# Mutating a minibinder against a Belliella AraC/XylS-type protein

The target was an HTH AraC/XylS-type domain-containing protein from Belliella, and the sequence used may represent just one domain of it.

Its site combined an acidic and aromatic stretch (E29, E30, F31, T34, Y35, P36, E37), a helical face bearing C77, K80, M81 and K84, and the segment around E93, Y94, S96 and L97. All structures and binding outcomes described here were computed, and none was measured in an assay.

Target sequence: MHFIKNIYRFISNSKKKNLAKELKYLLEEEFVYTYPEFSLEFLEQKTGADQNLINQMLISEYQQSFYQLTRRMRINCLKKMVKKATEDTSLNEYLSLCGYADTEAMIRDLKIETGLDFEEFCRYSKDLNDRVGGDV

Starting binder, 63 residues: MSEEFKELLKKYSPDGKASPTLLVFASFMYDSGPLQKYSEEEAAKIIVENYNRRMGLDSSSKQ

Co-folded model of the target and the binder:
Amino acid sequence: MHFIKNIYRFISNSKKKNLAKELKYLLEEEFVYTYPEFSLEFLEQKTGADQNLINQMLISEYQQSFYQLTRRMRINCLKKMVKKATEDTSLNEYLSLCGYADTEAMIRDLKIETGLDFEEFCRYSKDLNDRVGGDV
Amino acid sequence: MSEEFKELLKKYSPDGKASPTLLVFASFMYDSGPLQKYSEEEAAKIIVENYNRRMGLDSSSKQ
């Protein structure tokens, strides 16, 4: 019985490892979370796995559910692009580029992840660049 | 970014241009690391395809 359980665990782990590799590729190499239509359905279509298994794998790999992970990754994307901008930034352009379909969703996620509104976030990101970047 | 990389971004852009916003997006995607395993041409292609999808500039979407 112990060896049979280990065989089932091995097979199950191999299938989960394949899905985990595919999810990491989609998220970390193709940046699919930046698509405005990114969803569990999108990942279901891309991977062939059902939504519950996808969410389980994301919790296993990232310690976050789909919605938590998406929010974190999109806001990190926004943070990095604001740091790279050298002039006035159009909010609408960055919304689309980070996968946000509307301003309210972005402002909500930004507040949850950082505690800041967009103007504060831009100011803080530029101040951090000035202290750390080659202004020395 | 290199001038060669900028030219690659223009090559794959539908309007033949690399707007300041595309350049910021390209820097974000490339500096994040994973695209660096590709050639610059393949990375530029991936970046522009992702940019166009989000910005509604996909040339195949209009007839």
């Amino acid at each position: 019985m112990h060896f049979i359980k280990n065989i089932y665990r091995f097979i199950s782990n191999s299938k989960k490892k394949n899905l985990a590799k595919e999810l990491k590729y989609l998220l970390e190499e193709e940046f699919v979370y930046t698509y405005p239509e990114f969803s569990l359905e999108f990942l279901e279509q891309k991977t062939g796995a059902d939504q519950n298994l996808i969410n389980q794998m994301l919790i296993s790999e990232y310690q976050q559910s789909f919605y938590q992970l998406t929010r974190r990754m999109r806001i990190n994307c926004l943070k990095k692009m604001v740091k790279k901008a050298t002039e006035d930034t159009s909010l609408n352009e960055y919304l689309s580029l980070c996968g946000y379909a509307d301003t309210e969703a972005m402002i909500r996620d930004l507040k949850i992840e950082t505690g800041l509104d967009f103007e504060e976030f831009c100011r803080y990101s530029k101040d951090l660049n000035d202290r750390v970047g080659g202004d020395v | 970014m290199s001038e060669e990389f900028k030219e690659l971004l223009k090559k794959y852009s539908p309007d033949g241009k690399a707007s300041p916003t595309l350049l910021v997006f390209a820097s974000f995607m490339y500096d994040s690391g994973p695209l660096q395993k590709y050639s610059e041409e393949e990375a530029a292609k991936i970046i522009v395809e992702n940019y166009n999808r989000r910005m509604g500039l996909d040339s195949s979407s209009k007839q």

The starting binder met the target with its second helix, the following loop and its third helix. Each variant was made from the best design at that point, called the parent sequence. Mutations always refer to the binder, and target residues are marked as such.

## P20G, F25M, M29A and R53K

Computationally, the binder carrying P20G, F25M, M29A and R53K bound unfavorably compared with the parent sequence. In helix 2, P20 had made no lasting contact, F25 had rested on target M81 and L97, and M29 on target F31. R53, in helix 3, had lain against target Y35. The variant had no reliable pose, so the cause remained unclear, and it was dropped.

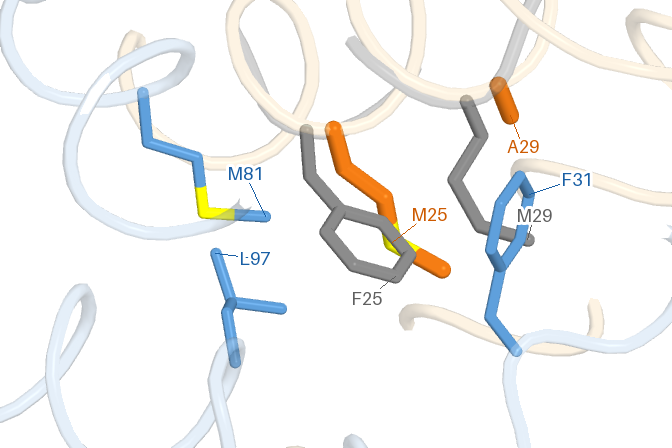
F25M and M29A near target F31, M81 and L97, with old side chains gray, new ones orange and target residues blue. Dashes in these pictures mark polar contacts in a single prediction; the text follows the consensus of the predictions, so the two can differ.

## F28V and R54F

Next to the parent sequence, the F28V/R54F variant was predicted to bind about equally well. In helix 2, V28 kept the phenylalanine's packing on target K80 and M81 but missed C77. In helix 3, F54 gave up the arginine's hydrogen bonds to target T34 and its contact with S96, while reaching P36. New packing and a hydrogen bond from binder Y38 to target E29 may have offset the losses. The parent sequence stayed.

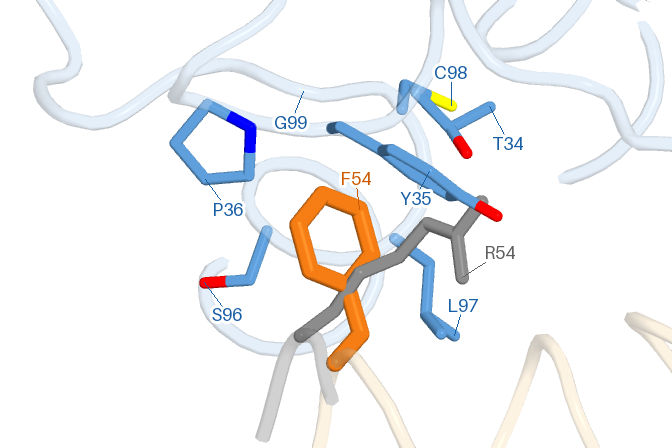
R54F beside target T34, Y35, P36, S96 and L97.

## M29N and N50K

The modelled M29N/N50K variant may well have bound less tightly than the parent sequence. The mutations replaced a hydrophobic contact with target F31 and a helix 3 asparagine that had hydrogen-bonded to target Y35. No dependable pose emerged to show which mattered, and neither was kept.

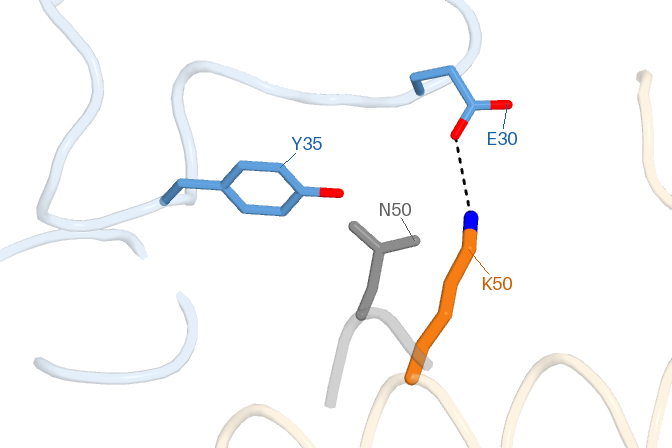
N50K near target E30 and Y35.

## T21V, S32N, P34K and M55R

It seemed that T21V, S32N, P34K and M55R, placed together in the parent sequence, were favorable to predicted binding. V21, in helix 2, traded the threonine's hydrogen bond to target E93 for wider packing across T89, E93 and Y94. In the loop, N32 stayed on target F31 and added a hydrogen bond to K80, while K34 kept only the proline's contact with target E29. R55, in helix 3, still touched target L97 and now hydrogen-bonded to the E93 backbone.

These gains apparently outweighed a lost salt bridge between binder K37 and target E29. No mutation could be credited alone, and all four were carried forward.

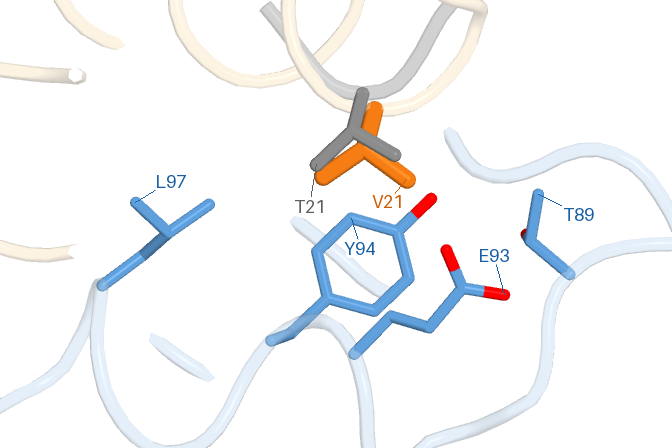
T21V among target T89, E93, Y94 and L97.

## G33K and N50E

Carrying G33K and N50E, the binder was predicted to bind better than the parent sequence. Loop residue G33 had only grazed target F31, whereas K33 packed on target Y25 and E29 and formed a backbone-to-backbone hydrogen bond with E29. Binder N32 shifted its hydrogen bond from target K80 to the E30 backbone, and binder D31 lost its salt bridge to target K84.

Position 50 hardly touched target Y35 before or after. The contacts thus pointed to the lysine, a plausible partner for an acidic patch, though the pair was not separated. Both were retained.

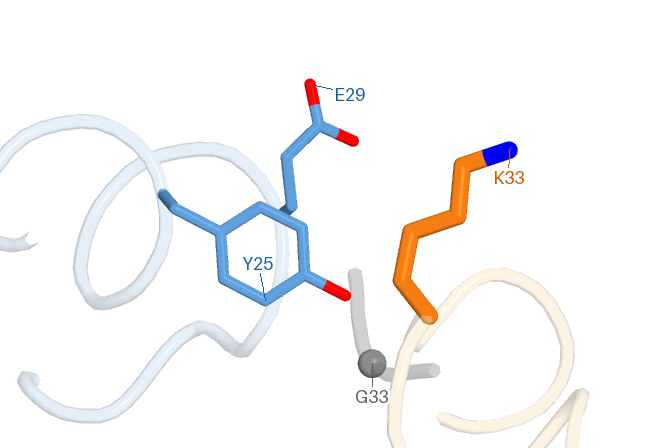
G33K beside target Y25 and E29, with the old binder laid onto the new pose.

## K33E

In the calculations, the K33E binder bound far less favorably than the parent sequence. E33 held none of the lysine's contacts with target Y25 and E29, and binder N32 and K34 both let go of target E30. A carboxylate facing two target glutamates was probably repelled, loosening the loop around it. K33 stayed.

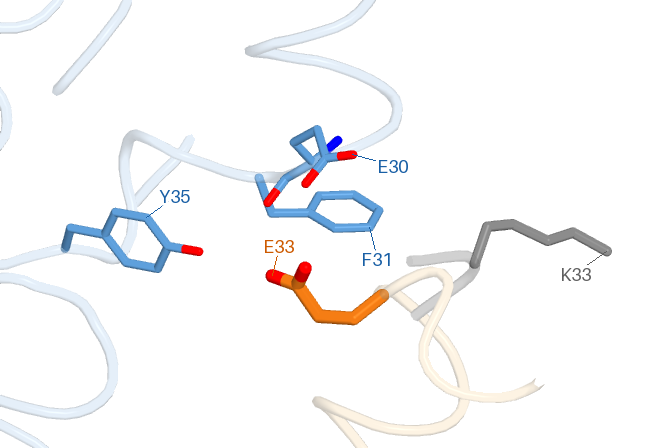
K33E with target E30, F31 and Y35, the old binder laid onto the new pose.

## F25L, R53H, R55E and D58N

Next to the parent sequence, the F25L/R53H/R55E/D58N variant was predicted to bind much worse. F25 had packed on target L97. Along helix 3, R53 and R55 had formed salt bridges with target E37 and E93 respectively, and D58 had hydrogen-bonded to target S96. The variant could not be placed with confidence. Removing both positive charges and putting an acid near target E93 may have contributed. The set was discarded.

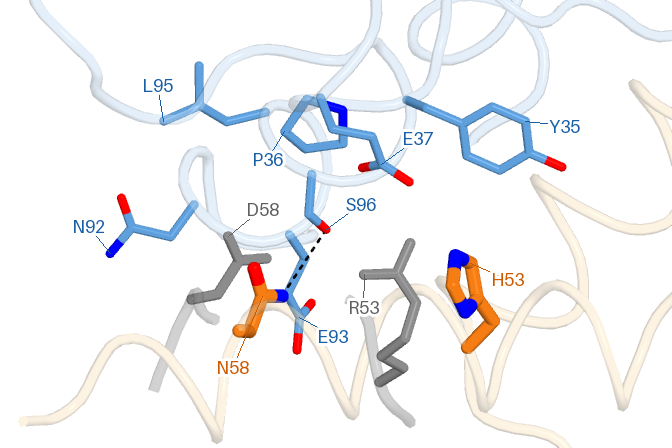
R53H and D58N near target Y35, E37, E93 and S96.

## V24A and S27D

Judged by the model, the V24A/S27D variant may well have bound more tightly than the parent sequence. Both positions lay in helix 2. V24 had touched target M81, K84 and A85, while the smaller A24 touched only M81. D27 replaced the serine's hydrogen bond to target K84 with a salt bridge and packing.

Binder V21, F25 and D58 gained contacts with target T89, M81 and L95 respectively, although binder R55 lost its salt bridge. Charge pairing, a better seated helix or both could have explained the result. Both mutations were adopted.

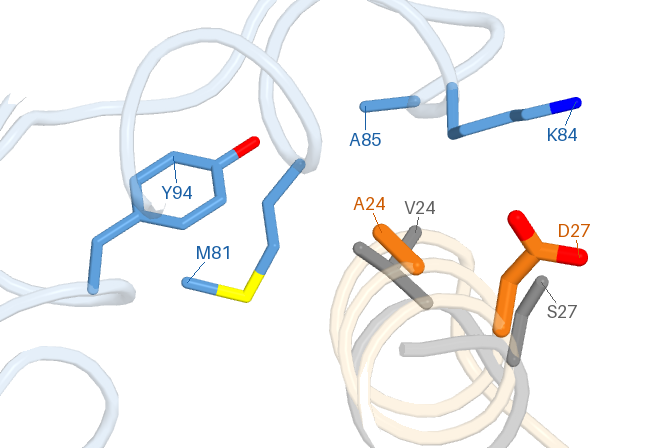
V24A and S27D facing target M81, K84, A85 and Y94.

## P20I, V21P, A24T and N32S

Together, P20I, V21P, A24T and N32S seemed strongly unfavorable to computed binding relative to the parent sequence. I20 lost the proline's packing on target E87, while P21 touched the same residues as valine. T24 reached beyond target M81 to K84 and Y94, and binder D27 stopped packing on that lysine. S32 left target E30 and hydrogen-bonded to the E29 backbone instead. Moving the proline might also have disturbed helix 2. None was kept.

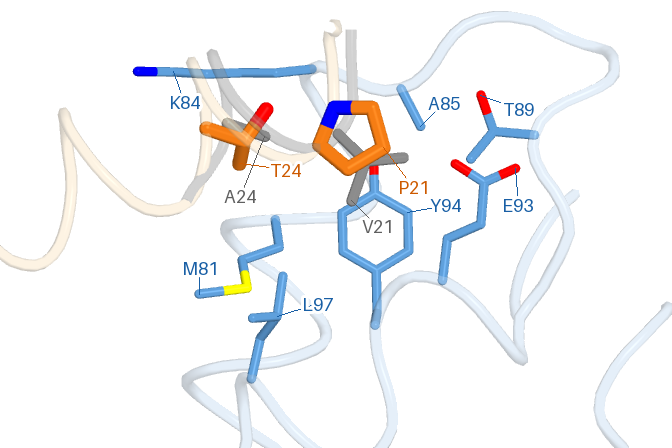
V21P and A24T near target M81, K84, T89, E93 and Y94.

## A24I and Y51V

With A24I and Y51V, the binder was expected to bind far worse than the parent sequence. I24 added contacts with target K84 and A85, but binder D27 lost its packing on K84, as it had alongside T24. In helix 3, V51 scarcely reached target L97, which the tyrosine had packed against. Crowding at 24 and a gap at 51 were both plausible causes, and the pair was rejected.

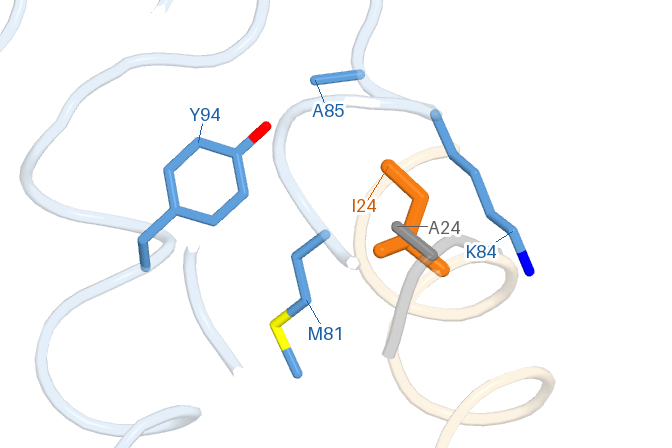
A24I against target M81, K84, A85 and Y94.

## V21Y

Computationally, the V21Y binder compared very unfavorably with the parent sequence. Y21 packed on target T89, E93 and Y94, just as valine had. Elsewhere, binder D58 left target L95 and binder R55 regained its salt bridge to target E93. These contacts did not explain so large a drop, though the ring may have been too bulky. V21 stayed.

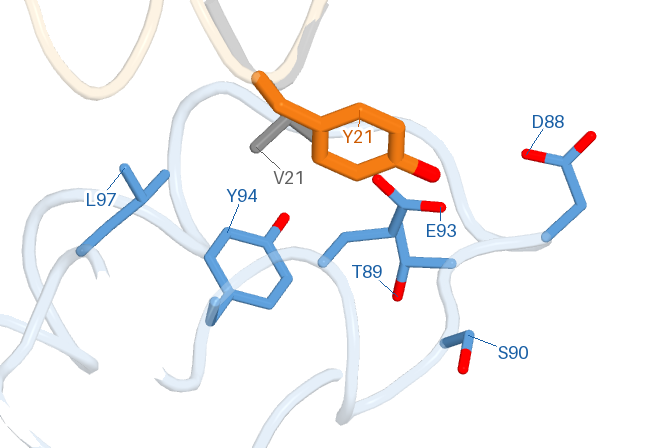
V21Y among target T89, E93, Y94 and L97.

## V21Y, E50W, R55V and Q63N

Beside the parent sequence, the V21Y/E50W/R55V/Q63N variant bound much worse in the predictions. E50 and R55 had only brushed the target, and terminal Q63 had made no stable contact. No trustworthy pose was found. V21Y had already been costly alone, so little could be learned about its companions, and all were dropped.

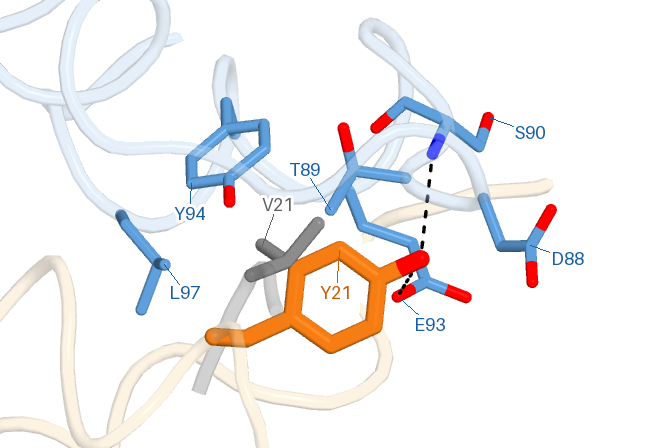
V21Y near target D88, T89, S90, E93 and Y94.

## F25W

As modelled, the F25W variant may well have bound less tightly than the parent sequence. W25 kept the phenylalanine's packing on target M81 and L97 and added a hydrogen bond to the L97 backbone. The contacts gave no reason for the decline, but the larger indole perhaps fitted this hydrophobic patch less comfortably. F25 was retained.

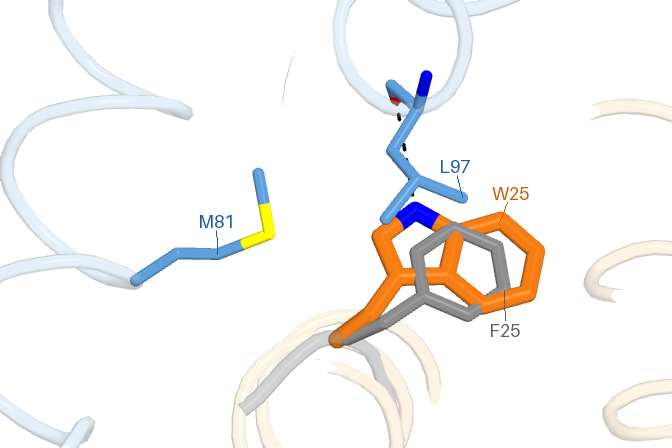
F25W beside target M81 and L97.

## M29H

It seemed that M29H, when placed in the parent sequence, was favorable to predicted binding. By this stage M29, in helix 2, had no persistent target contact. H29 packed on target F31, suggesting that a compact aromatic ring suited that phenyl group better than a flexible methionine. Binder P20 also gained target A85, while binder V21 lost target T89. H29 was carried forward.

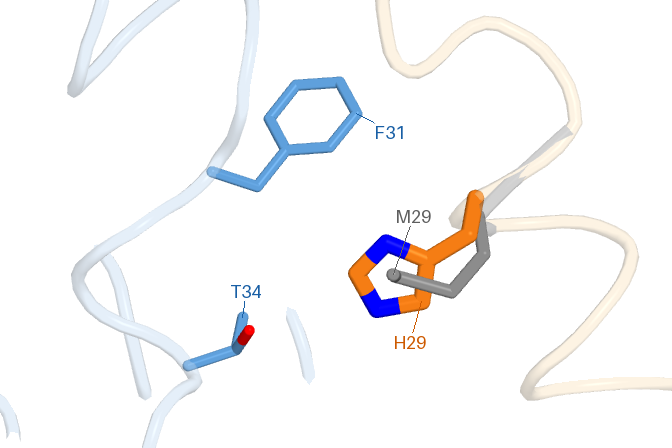
M29H near target F31 and T34.

## D31N and R54F

Carrying D31N and R54F, the binder was computed to bind far worse than the parent sequence. Loop position 31 was marginal with either residue. R54 had hydrogen-bonded to the target T34 side chain and the backbones of T34, S96 and L97. F54 kept much of the packing and its own backbone bond to S96, but not those other bonds. Binder D58 also lost a hydrogen bond to target S96.

R54F had been tolerated earlier alongside F28V, perhaps because the arginine's network was then less extensive. Neither mutation was kept.

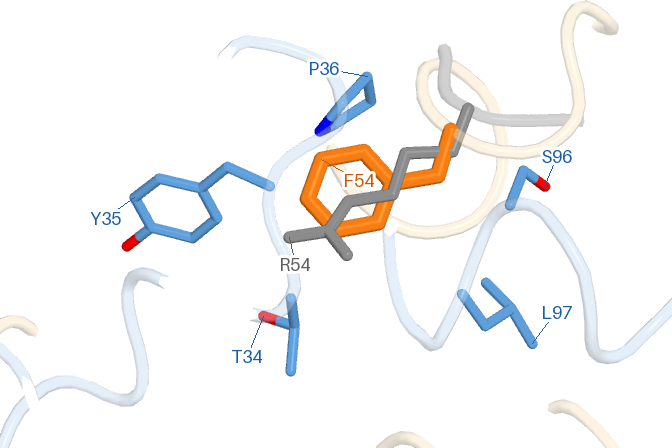
R54F among target T34, Y35, P36, S96 and L97.

## R54K

In the model, the R54K binder bound far less favorably than the parent sequence. K54 preserved the charge and the hydrogen bonds to target T34, but lost the arginine's bonds to the S96 and L97 backbones and its packing on P36. Binder N32 also left target E30. This suggested that the site needed the broad guanidinium group, which can donate hydrogen bonds in several directions. R54 stayed.

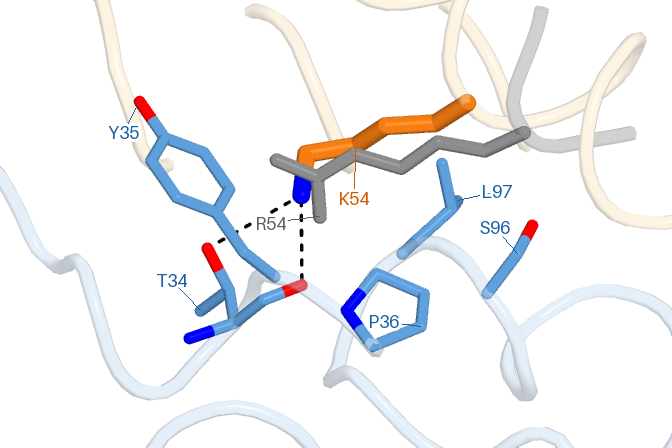
R54K among target T34, Y35, P36, S96 and L97.

## F25L and L57E

Next to the parent sequence, the F25L/L57E variant was predicted to bind much worse. F25 had packed on target M81 and L97, and L57, in helix 3, on target P36. The variant's pose was too uncertain to interpret, though shrinking one hydrophobic side chain and charging another could each have hurt. Both were rejected.

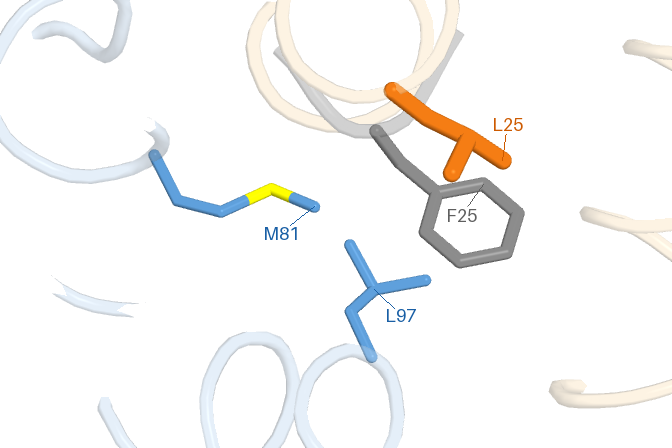
F25L beside target M81 and L97.

## A24Y and E50M

By prediction, the A24Y/E50M variant may well have bound far less tightly than the parent sequence. A24 had sat against target M81, while E50 had only skimmed target Y35. No credible pose was obtained. Crowding by tyrosine would fit the earlier results at 24, but E50M could not be excluded. Neither was adopted.

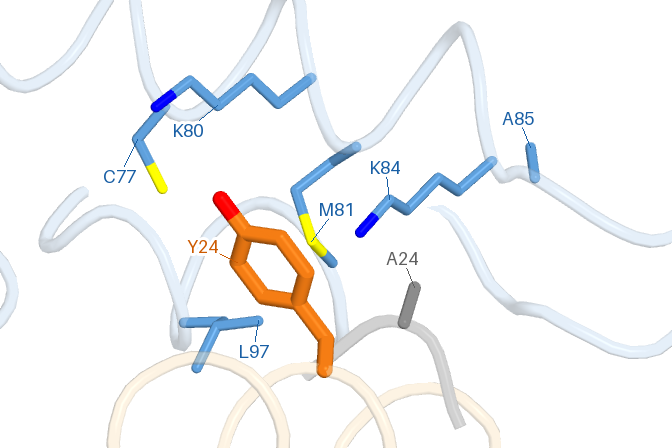
A24Y near target K80, M81, K84, A85 and L97.

## The best design

The best design was the M29H variant, which also carried T21V, V24A, S27D, S32N, G33K, P34K, N50E and M55R. It was predicted to bind far better than the starting binder, with a confidently modelled interface.

Final binder: MSEEFKELLKKYSPDGKASPVLLAFADFHYDNKKLQKYSEEEAAKIIVEEYNRRRGLDSSSKQ

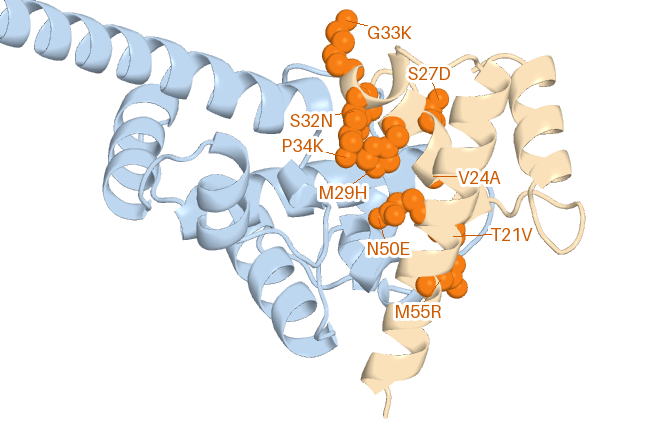
The final complex, with the target pale blue, the binder pale orange and side chains that differ from the start as orange spheres.

## What this target wants from a binder

On binder helix 2, the predictions favored modestly sized hydrophobic residues: valine at 21 against target E93 and Y94, and phenylalanine at 25 against target M81 and L97. Tyrosine at 21 and tryptophan at 25 each fared worse alone. Alanine at 24 and aspartate at 27, which paired with target K84, were favored together. Larger residues at 24 looked unpromising, though none was tested alone. Histidine at 29 suited target F31, and binder F28 packed broadly nearby, although valine was tolerated there in one combination.

In the binder loop, the predictions favored lysine at 33 beside target Y25 and E29, and strongly disfavored glutamate. Binder N32 supported this region through a hydrogen bond to the target E30 backbone.

On binder helix 3, they favored arginine at 54, bridging target T34, S96 and L97, where even lysine fell far short. Around it, binder Y51 packed on target L97, R53 paired with target E37, L57 covered target P36, and D58 hydrogen-bonded to target S96. These supporting positions were changed only in combinations, so their individual importance remained uncertain.

Overall, the predictions favored complementary charges and closely fitting side chains, and disfavored extra bulk along helix 2 even when it added a contact.